Side-chain replacements in an antibody Fv against a Ruminococcus albus toxin

The target was the toxin component of a toxin-antitoxin system from Ruminococcus albus.

Target sequence (residues named without a prefix): MDTLNFEWDEHKNEINKKKHGLSFETATEVFYDELAILFDDPDHSDDEERFLIIGTLKSSKICIVSHCYRDNDNVIRLISARMATKSEIRYYQEGV

Starting Fv (heavy chain H: and light chain L:, each numbered sequentially): VH: QVQLQESGPGLVAPSQSLSITCTVSGFSLSFYGVNWVRQPPGKGLEWLGMITLFGTTYYNSALKSRLSISKDNSKSQVFLKMNSLHTDDTARYYCARSEPFGFDYWGQGTTVTVSS VL: DIVLTQSPASLSASVGETVTITCRASGNIDNDLAWYQQKQGKSPQLLVYYASNLYDGVPSRFSGSGSGTQYSLKINSLQPDDFGSYYCQHYGDPPTFGGGTKLEIK

Backbone model:
Amino acid sequence: MDTLNFEWDEHKNEINKKKHGLSFETATEVFYDELAILFDDPDHSDDEERFLIIGTLKSSKICIVSHCYRDNDNVIRLISARMATKSEIRYYQEGV
Amino acid sequence: QVQLQESGPGLVAPSQSLSITCTVSGFSLSFYGVNWVRQPPGKGLEWLGMITLFGTTYYNSALKSRLSISKDNSKSQVFLKMNSLHTDDTARYYCARSEPFGFDYWGQGTTVTVSS
Amino acid sequence: DIVLTQSPASLSASVGETVTITCRASGNIDNDLAWYQQKQGKSPQLLVYYASNLYDGVPSRFSGSGSGTQYSLKINSLQPDDFGSYYCQHYGDPPTFGGGTKLEIK
């Protein structure tokens, strides 16, 4: 059983909780969704490649997480997270 | 900081096509979808369609045959095209950002008049 | 598609009065309802989401309530800045809007 390693800026986590009602601690759960869909985010990747993942939380709700990789891809750094809209949920459901 | 701004032609002849550009700032089109909504003079709001962060589009079924929505993430722009215009298409056209709970930011809107 | 019926279509009231606007859905929408305010000549602004949550910066004299198919927006102690049009929205797939309620100064 592999355990993923996560990091984030705690100040950004506080902003994300206030703005989106979702903590980065909870958002890490989508990375264990075997059916999650991963996307490149080239428009935000000036000096560091960014990615988006859409997947399920343990609550069965679906969220989107912006992230990048650190430490030779051994650590996932969370940048932003929010719940999926209904059209994004449809996209996820149709893609599985 | 979050802003959306529509830019359109103002006056368009019937049977022609309408093109409106929504330019966004303060957020990324790679992380948020955008909706198009119109409002005829003195009337209510009508949802036209949307484009998701993934580029998937959805349309109002009554208008789908005439609508096309696309975007260019690198330019922070969303495009609305409507073909075969009628005078009934005279309205103020808005773009608005999607959140899971509603449309939290709207542009000022741009007025399009379809007249001979 | 969910059809939303707003009532009244128009309403006259004085500063300091309390008013209630209703929105009836054609089917159960499980509180997936938003309210918008549109002042004359301006774009809509989000007031309430998930039926009862005030959007950031909205004065507490606004309140949303309801469940199932029946929803209301209440405005206590009307201020001059509150006059305009109000729309309910089912944020569904597709999103649909109510027909609007015009709130005018008496």

All structures and binding effects described here were predicted by computation, and none was measured in the laboratory.

The first mutant combined H:Phe31 to Gln in CDR-H1 with H:Thr56 to Met in CDR-H2. H:Phe31 lay against Leu52, Ile64, Ser66, Ser80, Ala81 and Arg82, and its backbone hydrogen-bonded to Arg82, whereas H:Thr56 only grazed Tyr91. The mutant ranked far lower than the starting Fv, which remained the working design. No reliable pose emerged. A polar amide may suit this partly hydrophobic strand surface poorly, although the methionine could also have contributed.

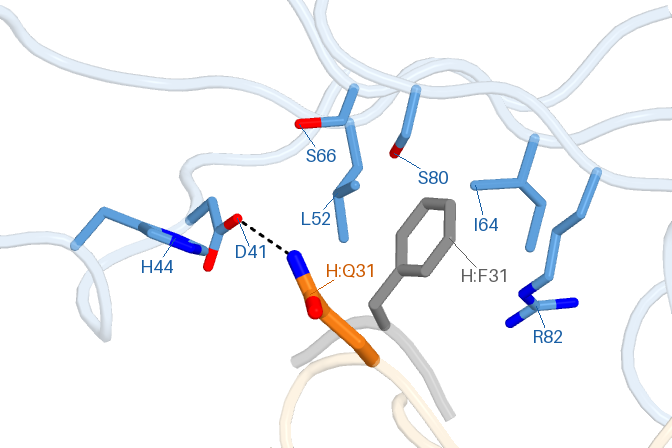
H:Phe31 to Gln near target Leu52, Ile64 and Arg82, with the old side chain gray, the new one orange and the target's residues blue. Each close-up shows one of several predicted models, with close polar atoms joined by dashes; the discussion ignores those that don't recur across predictions.

H:Phe31 to Leu, made alone, put an aliphatic group in place of the same ring. It ranked lower and was set aside. The binding pose was uncertain, but the result suggested that this surface favors a broad, flat ring over a smaller hydrophobic group.

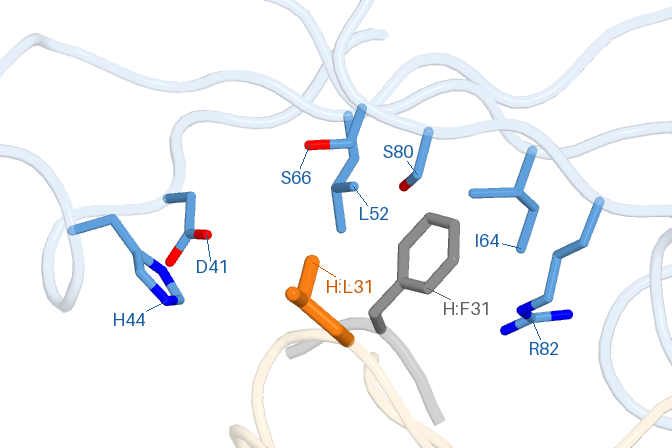
H:Phe31 to Leu beside target Leu52, Ile64, Ser80 and Arg82.

H:Ser30 to Pro was paired with L:Gly92 to Val in CDR-L3. The serine hydrogen-bonded to Asp41, and the glycine brushed Lys86. This pair ranked lower than the working design and gave no dependable pose. Proline cannot donate a hydrogen bond, and both replacements restrict the backbone, so either could have been responsible.

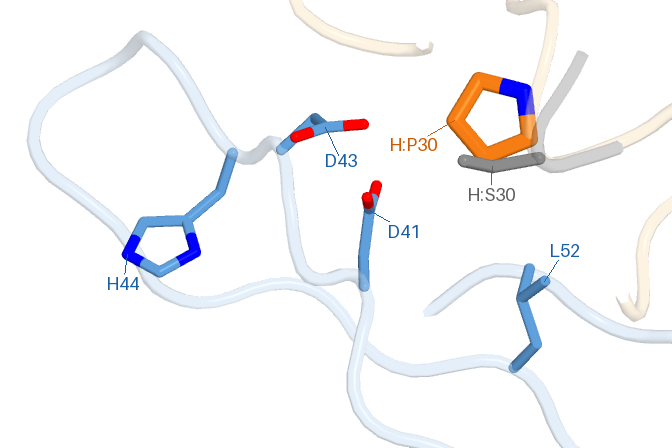
H:Ser30 to Pro near target Asp41 and Asp43.

H:Phe54 to Ala removed a CDR-H2 ring that rested on Phe39, Ile54, Glu88 and Tyr91. The mutant ranked far lower, and the phenylalanine stayed. The complex could not be modelled with confidence, but a methyl group would probably leave most of this hydrophobic patch uncovered.

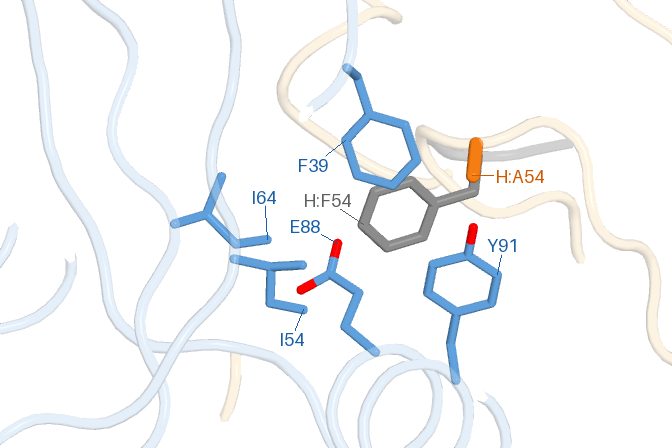
H:Phe54 to Ala facing target Phe39, Ile54 and Tyr91.

H:Glu99 to Arg in CDR-H3 was made together with L:Tyr91 to Phe. The glutamate lightly touched His20, Arg82 and Thr85, and the tyrosine lightly touched Thr85 and Lys86. A far lower ranking ruled the pair out. No trustworthy pose was obtained. A positive charge near Arg82 may have been repelled, though the loss of the tyrosine hydroxyl was not tested separately.

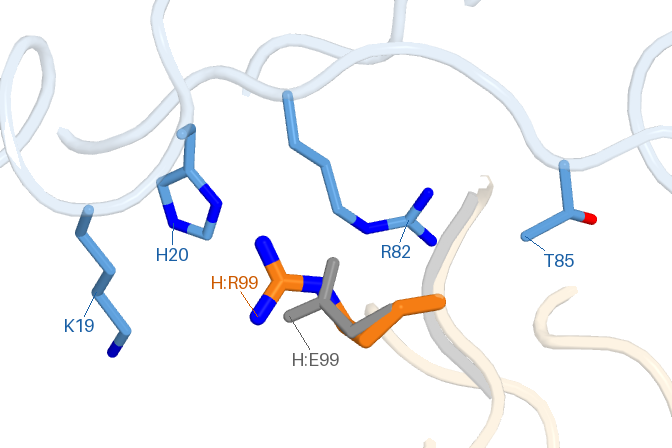
H:Glu99 to Arg, laid onto the earlier design's pose, near target Lys19, His20, Arg82 and Thr85.

H:Thr52 to Ile altered a CDR-H2 residue that only just reached Ser87. This mutant ranked higher and became the working design. The isoleucine packed against Ser87 and Tyr91, and H:Met50 also met Ser87, while H:Phe54 lost touch with Glu88. The longer, nonpolar side chain probably filled space along the target helix that threonine had left open.

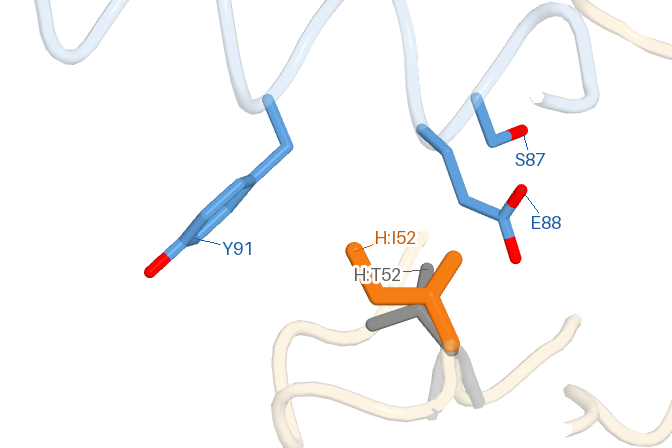
H:Thr52 to Ile beside target Ser87, Glu88 and Tyr91.

H:Ile52 to Val then shortened that contact with Ser87 and Tyr91, while H:Tyr58 to Asp replaced a ring lying on Ser87 and Arg90. The combination ranked lower and was dropped. The valine touched Glu88 instead, and the aspartate formed a salt bridge with Arg90. An exposed ion pair apparently could not make up for the packing lost at the two positions.

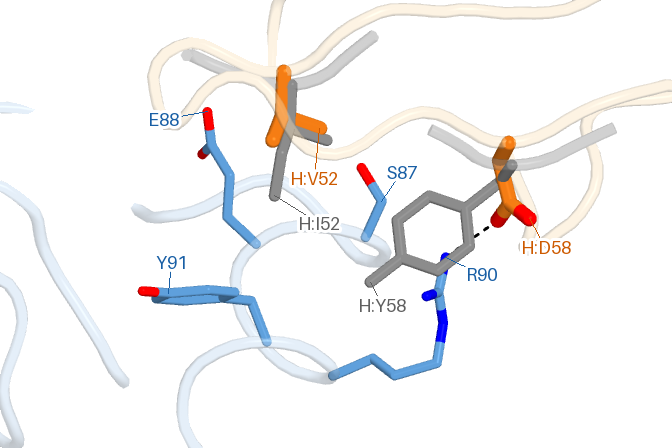
H:Tyr58 to Asp and H:Ile52 to Val near target Ser87, Glu88, Arg90 and Tyr91.

Another mutant carried H:Pro100 to Glu and L:Asp93 to Gln. The proline sat against Met83 and Thr85, and the aspartate formed a salt bridge with Arg90. The mutant ranked higher, so both replacements entered the working design. The glutamate kept only the Met83 contact. The glutamine hydrogen-bonded to Ser87 and packed on Arg90, and L:Asp32 gained packing against Lys86. The longer reach of glutamine may have helped, but neither replacement was tested alone.

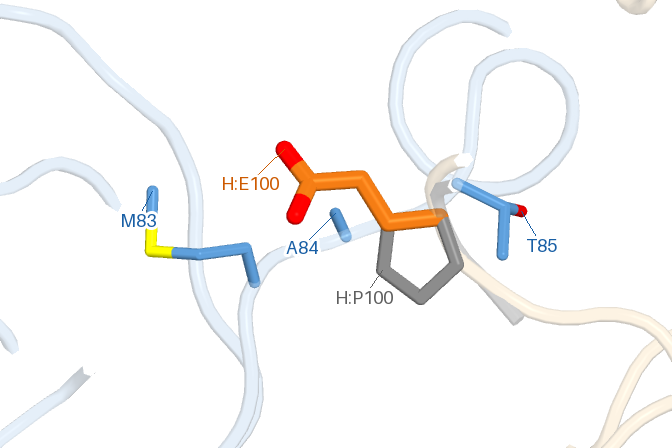
H:Pro100 to Glu beside target Met83, Ala84 and Thr85.

H:Tyr32 to Glu and H:Tyr58 to Trp changed two rings, the first resting on Arg82 and the second on Ser87 and Arg90. Together they ranked far lower, and both tyrosines were retained. The glutamate made a salt bridge with Arg82, the tryptophan extended its contacts to Tyr91, H:Phe54 reached Ile64, and framework H:Asn73 hydrogen-bonded to Asp43. These gains did not explain the result. Possibly Arg82 was better served by an aromatic neighbor, or tryptophan was too bulky.

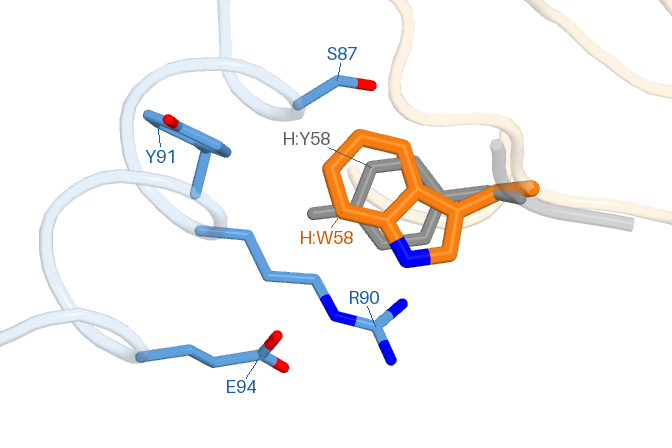
H:Tyr58 to Trp near target Ser87, Arg90, Tyr91 and Glu94.

L:Gly92 to Lys added a long, charged side chain where glycine had skimmed Lys86. It ranked lower than the working design and was not kept. The lysine found no stable partner on the target, and L:Gln93 lost its packing on Arg90. Repulsion from Lys86 was possible, as was a disturbance of a loop shape that depended on glycine.

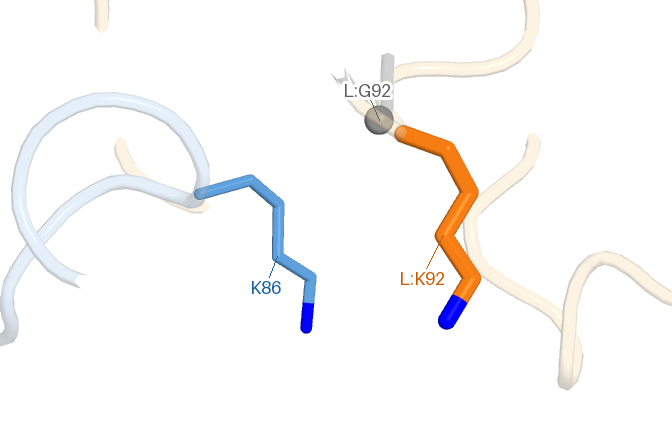
L:Gly92 to Lys near target Lys86.

H:Phe54 to Lys was combined with L:Gly92 to Tyr. At this stage the phenylalanine covered Phe39, Leu52, Ile54 and Tyr91, and the glycine still made slight contact with Lys86. The mutant ranked far lower and was discarded. The lysine touched Phe39 and formed a salt bridge with Asp40, and the tyrosine packed on Lys86. Nearby contacts shifted, with H:Leu53 moving from Ile64 to Phe39 and Tyr91, and H:Ile52 from Tyr91 to Ser87. As with alanine, loss of the ring from the hydrophobic patch was a likely cause, though the glycine replacement may have added to it.

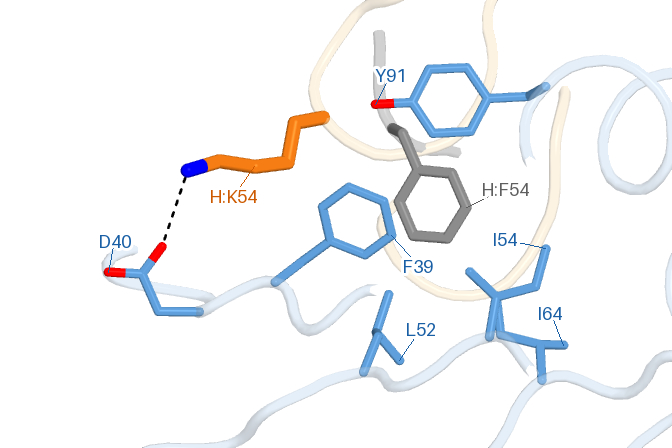
H:Phe54 to Lys among target Phe39, Asp40, Leu52, Ile54 and Tyr91.

H:Ile52 to Thr restored the original residue where isoleucine now leaned on Tyr91. The reversion ranked lower, leaving isoleucine in place. Threonine scarcely reached Ser87, and contacts disappeared between H:Phe54 and Leu52, H:Thr56 and Tyr91, and L:Gln93 and Ser87. Isoleucine thus seemed to steady its neighbors as well as supplying its own packing.

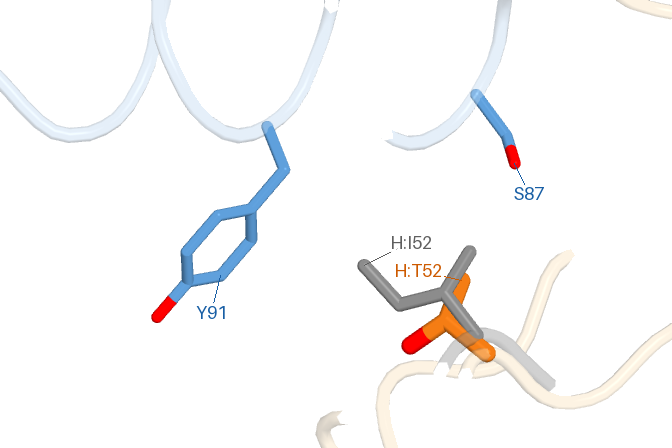
H:Ile52 to Thr beside target Ser87 and Tyr91.

H:Phe54 to Trp enlarged the ring on the Phe39, Leu52, Ile54 and Tyr91 patch, and was accompanied by L:Gly92 to Thr at the edge of Lys86. This mutant ranked far lower, and the working design stood. Its pose was unresolved. The indole may have been too large for the site, but the loss of glycine again confounded the comparison.

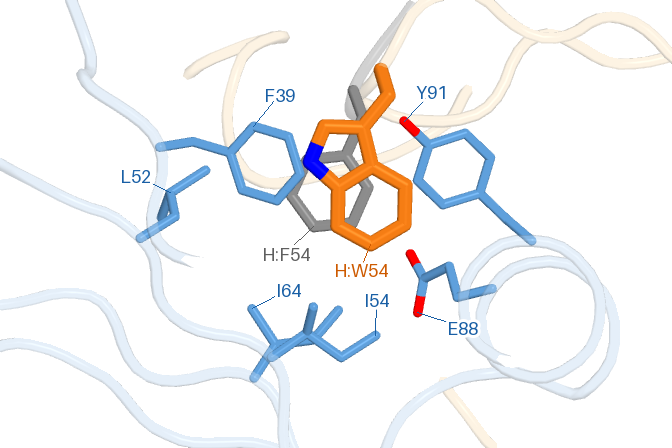
H:Phe54 to Trp near target Phe39, Leu52, Ile54 and Tyr91.

H:Ser98 to Asp and H:Asp104 to Leu both lay in CDR-H3. The serine made glancing contact with Thr85, and the aspartate had no lasting target contact. The pair ranked higher and was carried forward. H:Asp98 packed on Thr85 and hydrogen-bonded to Thr85 and Ser87, while H:Leu104 stayed clear of the target. L:Tyr91 gained packing on Lys86, and both H:Ile52 and L:Gln93 on Ser87, although the glutamine lost its hydrogen bond there. A carboxylate suits hydroxyl donors at the start of a helix, which may have outweighed the like charge of nearby Glu88. An indirect effect of the leucine could not be excluded.

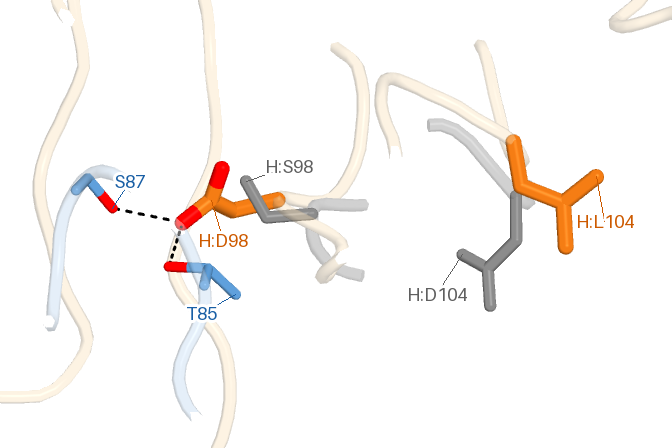
H:Ser98 to Asp and H:Asp104 to Leu, with target Thr85 and Ser87.

H:Glu100 to Ala trimmed a side chain that packed on Met83. The ranking was essentially unchanged, and glutamate remained in the working design. Alanine made only faint contact with Met83, Ala84 and Thr85. The glutamate therefore appeared to contribute little, which pointed toward L:Gln93 as the source of their earlier joint gain.

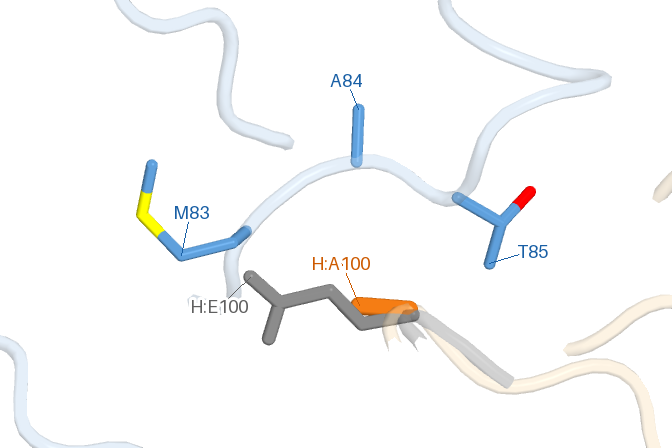
H:Glu100 to Ala beside target Met83, Ala84 and Thr85.

H:Phe31 to Leu was tried again, now with H:Tyr58 to Phe. H:Phe31 contacted Leu52, Ile64, Ser66, Ser80 and Arg82, and H:Tyr58 lay on Arg90. The mutant ranked lower, and neither replacement was adopted. Leucine kept the backbone hydrogen bond to Arg82, but its packing was confined to His44 and Leu52. H:Phe58 touched Ser87 and Arg90, and H:Ser30 touched Asp43. Since leucine had also ranked lower alone, its poorer coverage of the strands was the likelier cause.

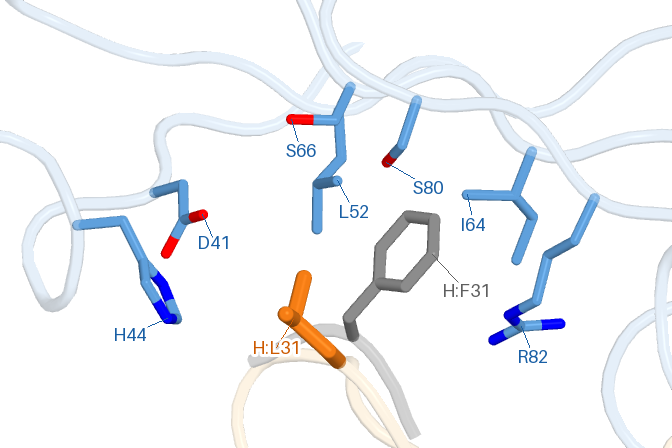
H:Phe31 to Leu near target His44, Leu52, Ile64 and Arg82.

H:Phe31 to Tyr added a hydroxyl to that same ring, while H:Glu100 to Pro returned the original residue to the position facing Met83. This mutant ranked higher and became the working design. The tyrosine packed on Leu52 and Arg82, preserved the backbone hydrogen bond and gained a hydrogen bond to Ser80, although packing on Ile64 and Ser66 was lost. The proline spanned Met83, Ala84 and Thr85. Either the new polar contact or the more rigid loop could have helped.

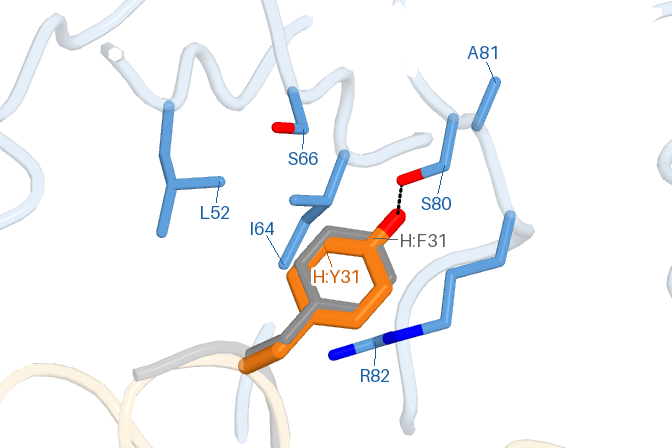
H:Phe31 to Tyr among target Leu52, Ile64, Ser66, Ser80 and Arg82.

That mutant was the best design overall. It ranked far higher than the starting Fv and had a confidently predicted interface. It differed from the start by H:Phe31 to Tyr, H:Thr52 to Ile, H:Ser98 to Asp, H:Asp104 to Leu and L:Asp93 to Gln.

Final sequence: VH: QVQLQESGPGLVAPSQSLSITCTVSGFSLSYYGVNWVRQPPGKGLEWLGMIILFGTTYYNSALKSRLSISKDNSKSQVFLKMNSLHTDDTARYYCARDEPFGFLYWGQGTTVTVSS VL: DIVLTQSPASLSASVGETVTITCRASGNIDNDLAWYQQKQGKSPQLLVYYASNLYDGVPSRFSGSGSGTQYSLKINSLQPDDFGSYYCQHYGQPPTFGGGTKLEIK

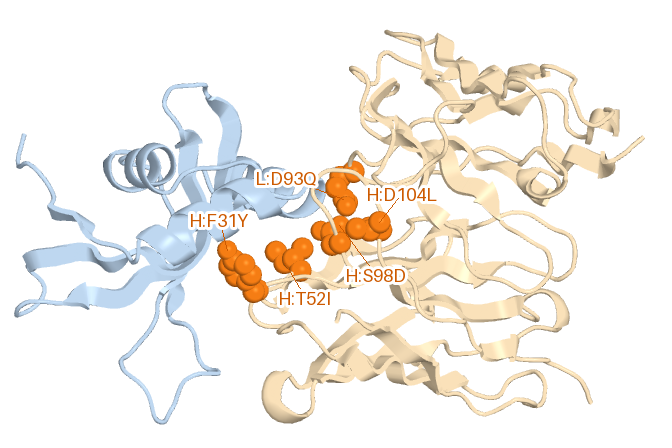
The whole final complex, with the target pale blue, the binder pale orange and the side chains that differ from the start shown as orange spheres.

For this target, the predictions favored two aromatic anchors: a ring at H:31 against Leu52 and Arg82, with tyrosine also able to bond to Ser80, and phenylalanine at H:54 on Phe39, Ile54 and Tyr91. Along the helix they favored isoleucine at H:52 against Ser87 and Tyr91, and tyrosine at H:58 and glutamine at L:93 against Ser87 and Arg90. The best design also placed a carboxylate at H:98 beside Thr85 and Ser87, and kept the hydroxyl of H:Ser30 near Asp41 and Asp43, H:Tyr32 on Arg82, and the salt bridge from L:Asp32 to Lys86. Position H:100 appeared more tolerant.

The predictions argued against shrinking either anchor or the side chain at H:52. Every mutant that traded an interface ring for a salt bridge ranked lower, as did every mutant that replaced L:Gly92, although most of these carried a second replacement. Added positive charge near Arg82 or Lys86 and tryptophan at H:54 or H:58 also appeared only in lower-ranked mutants.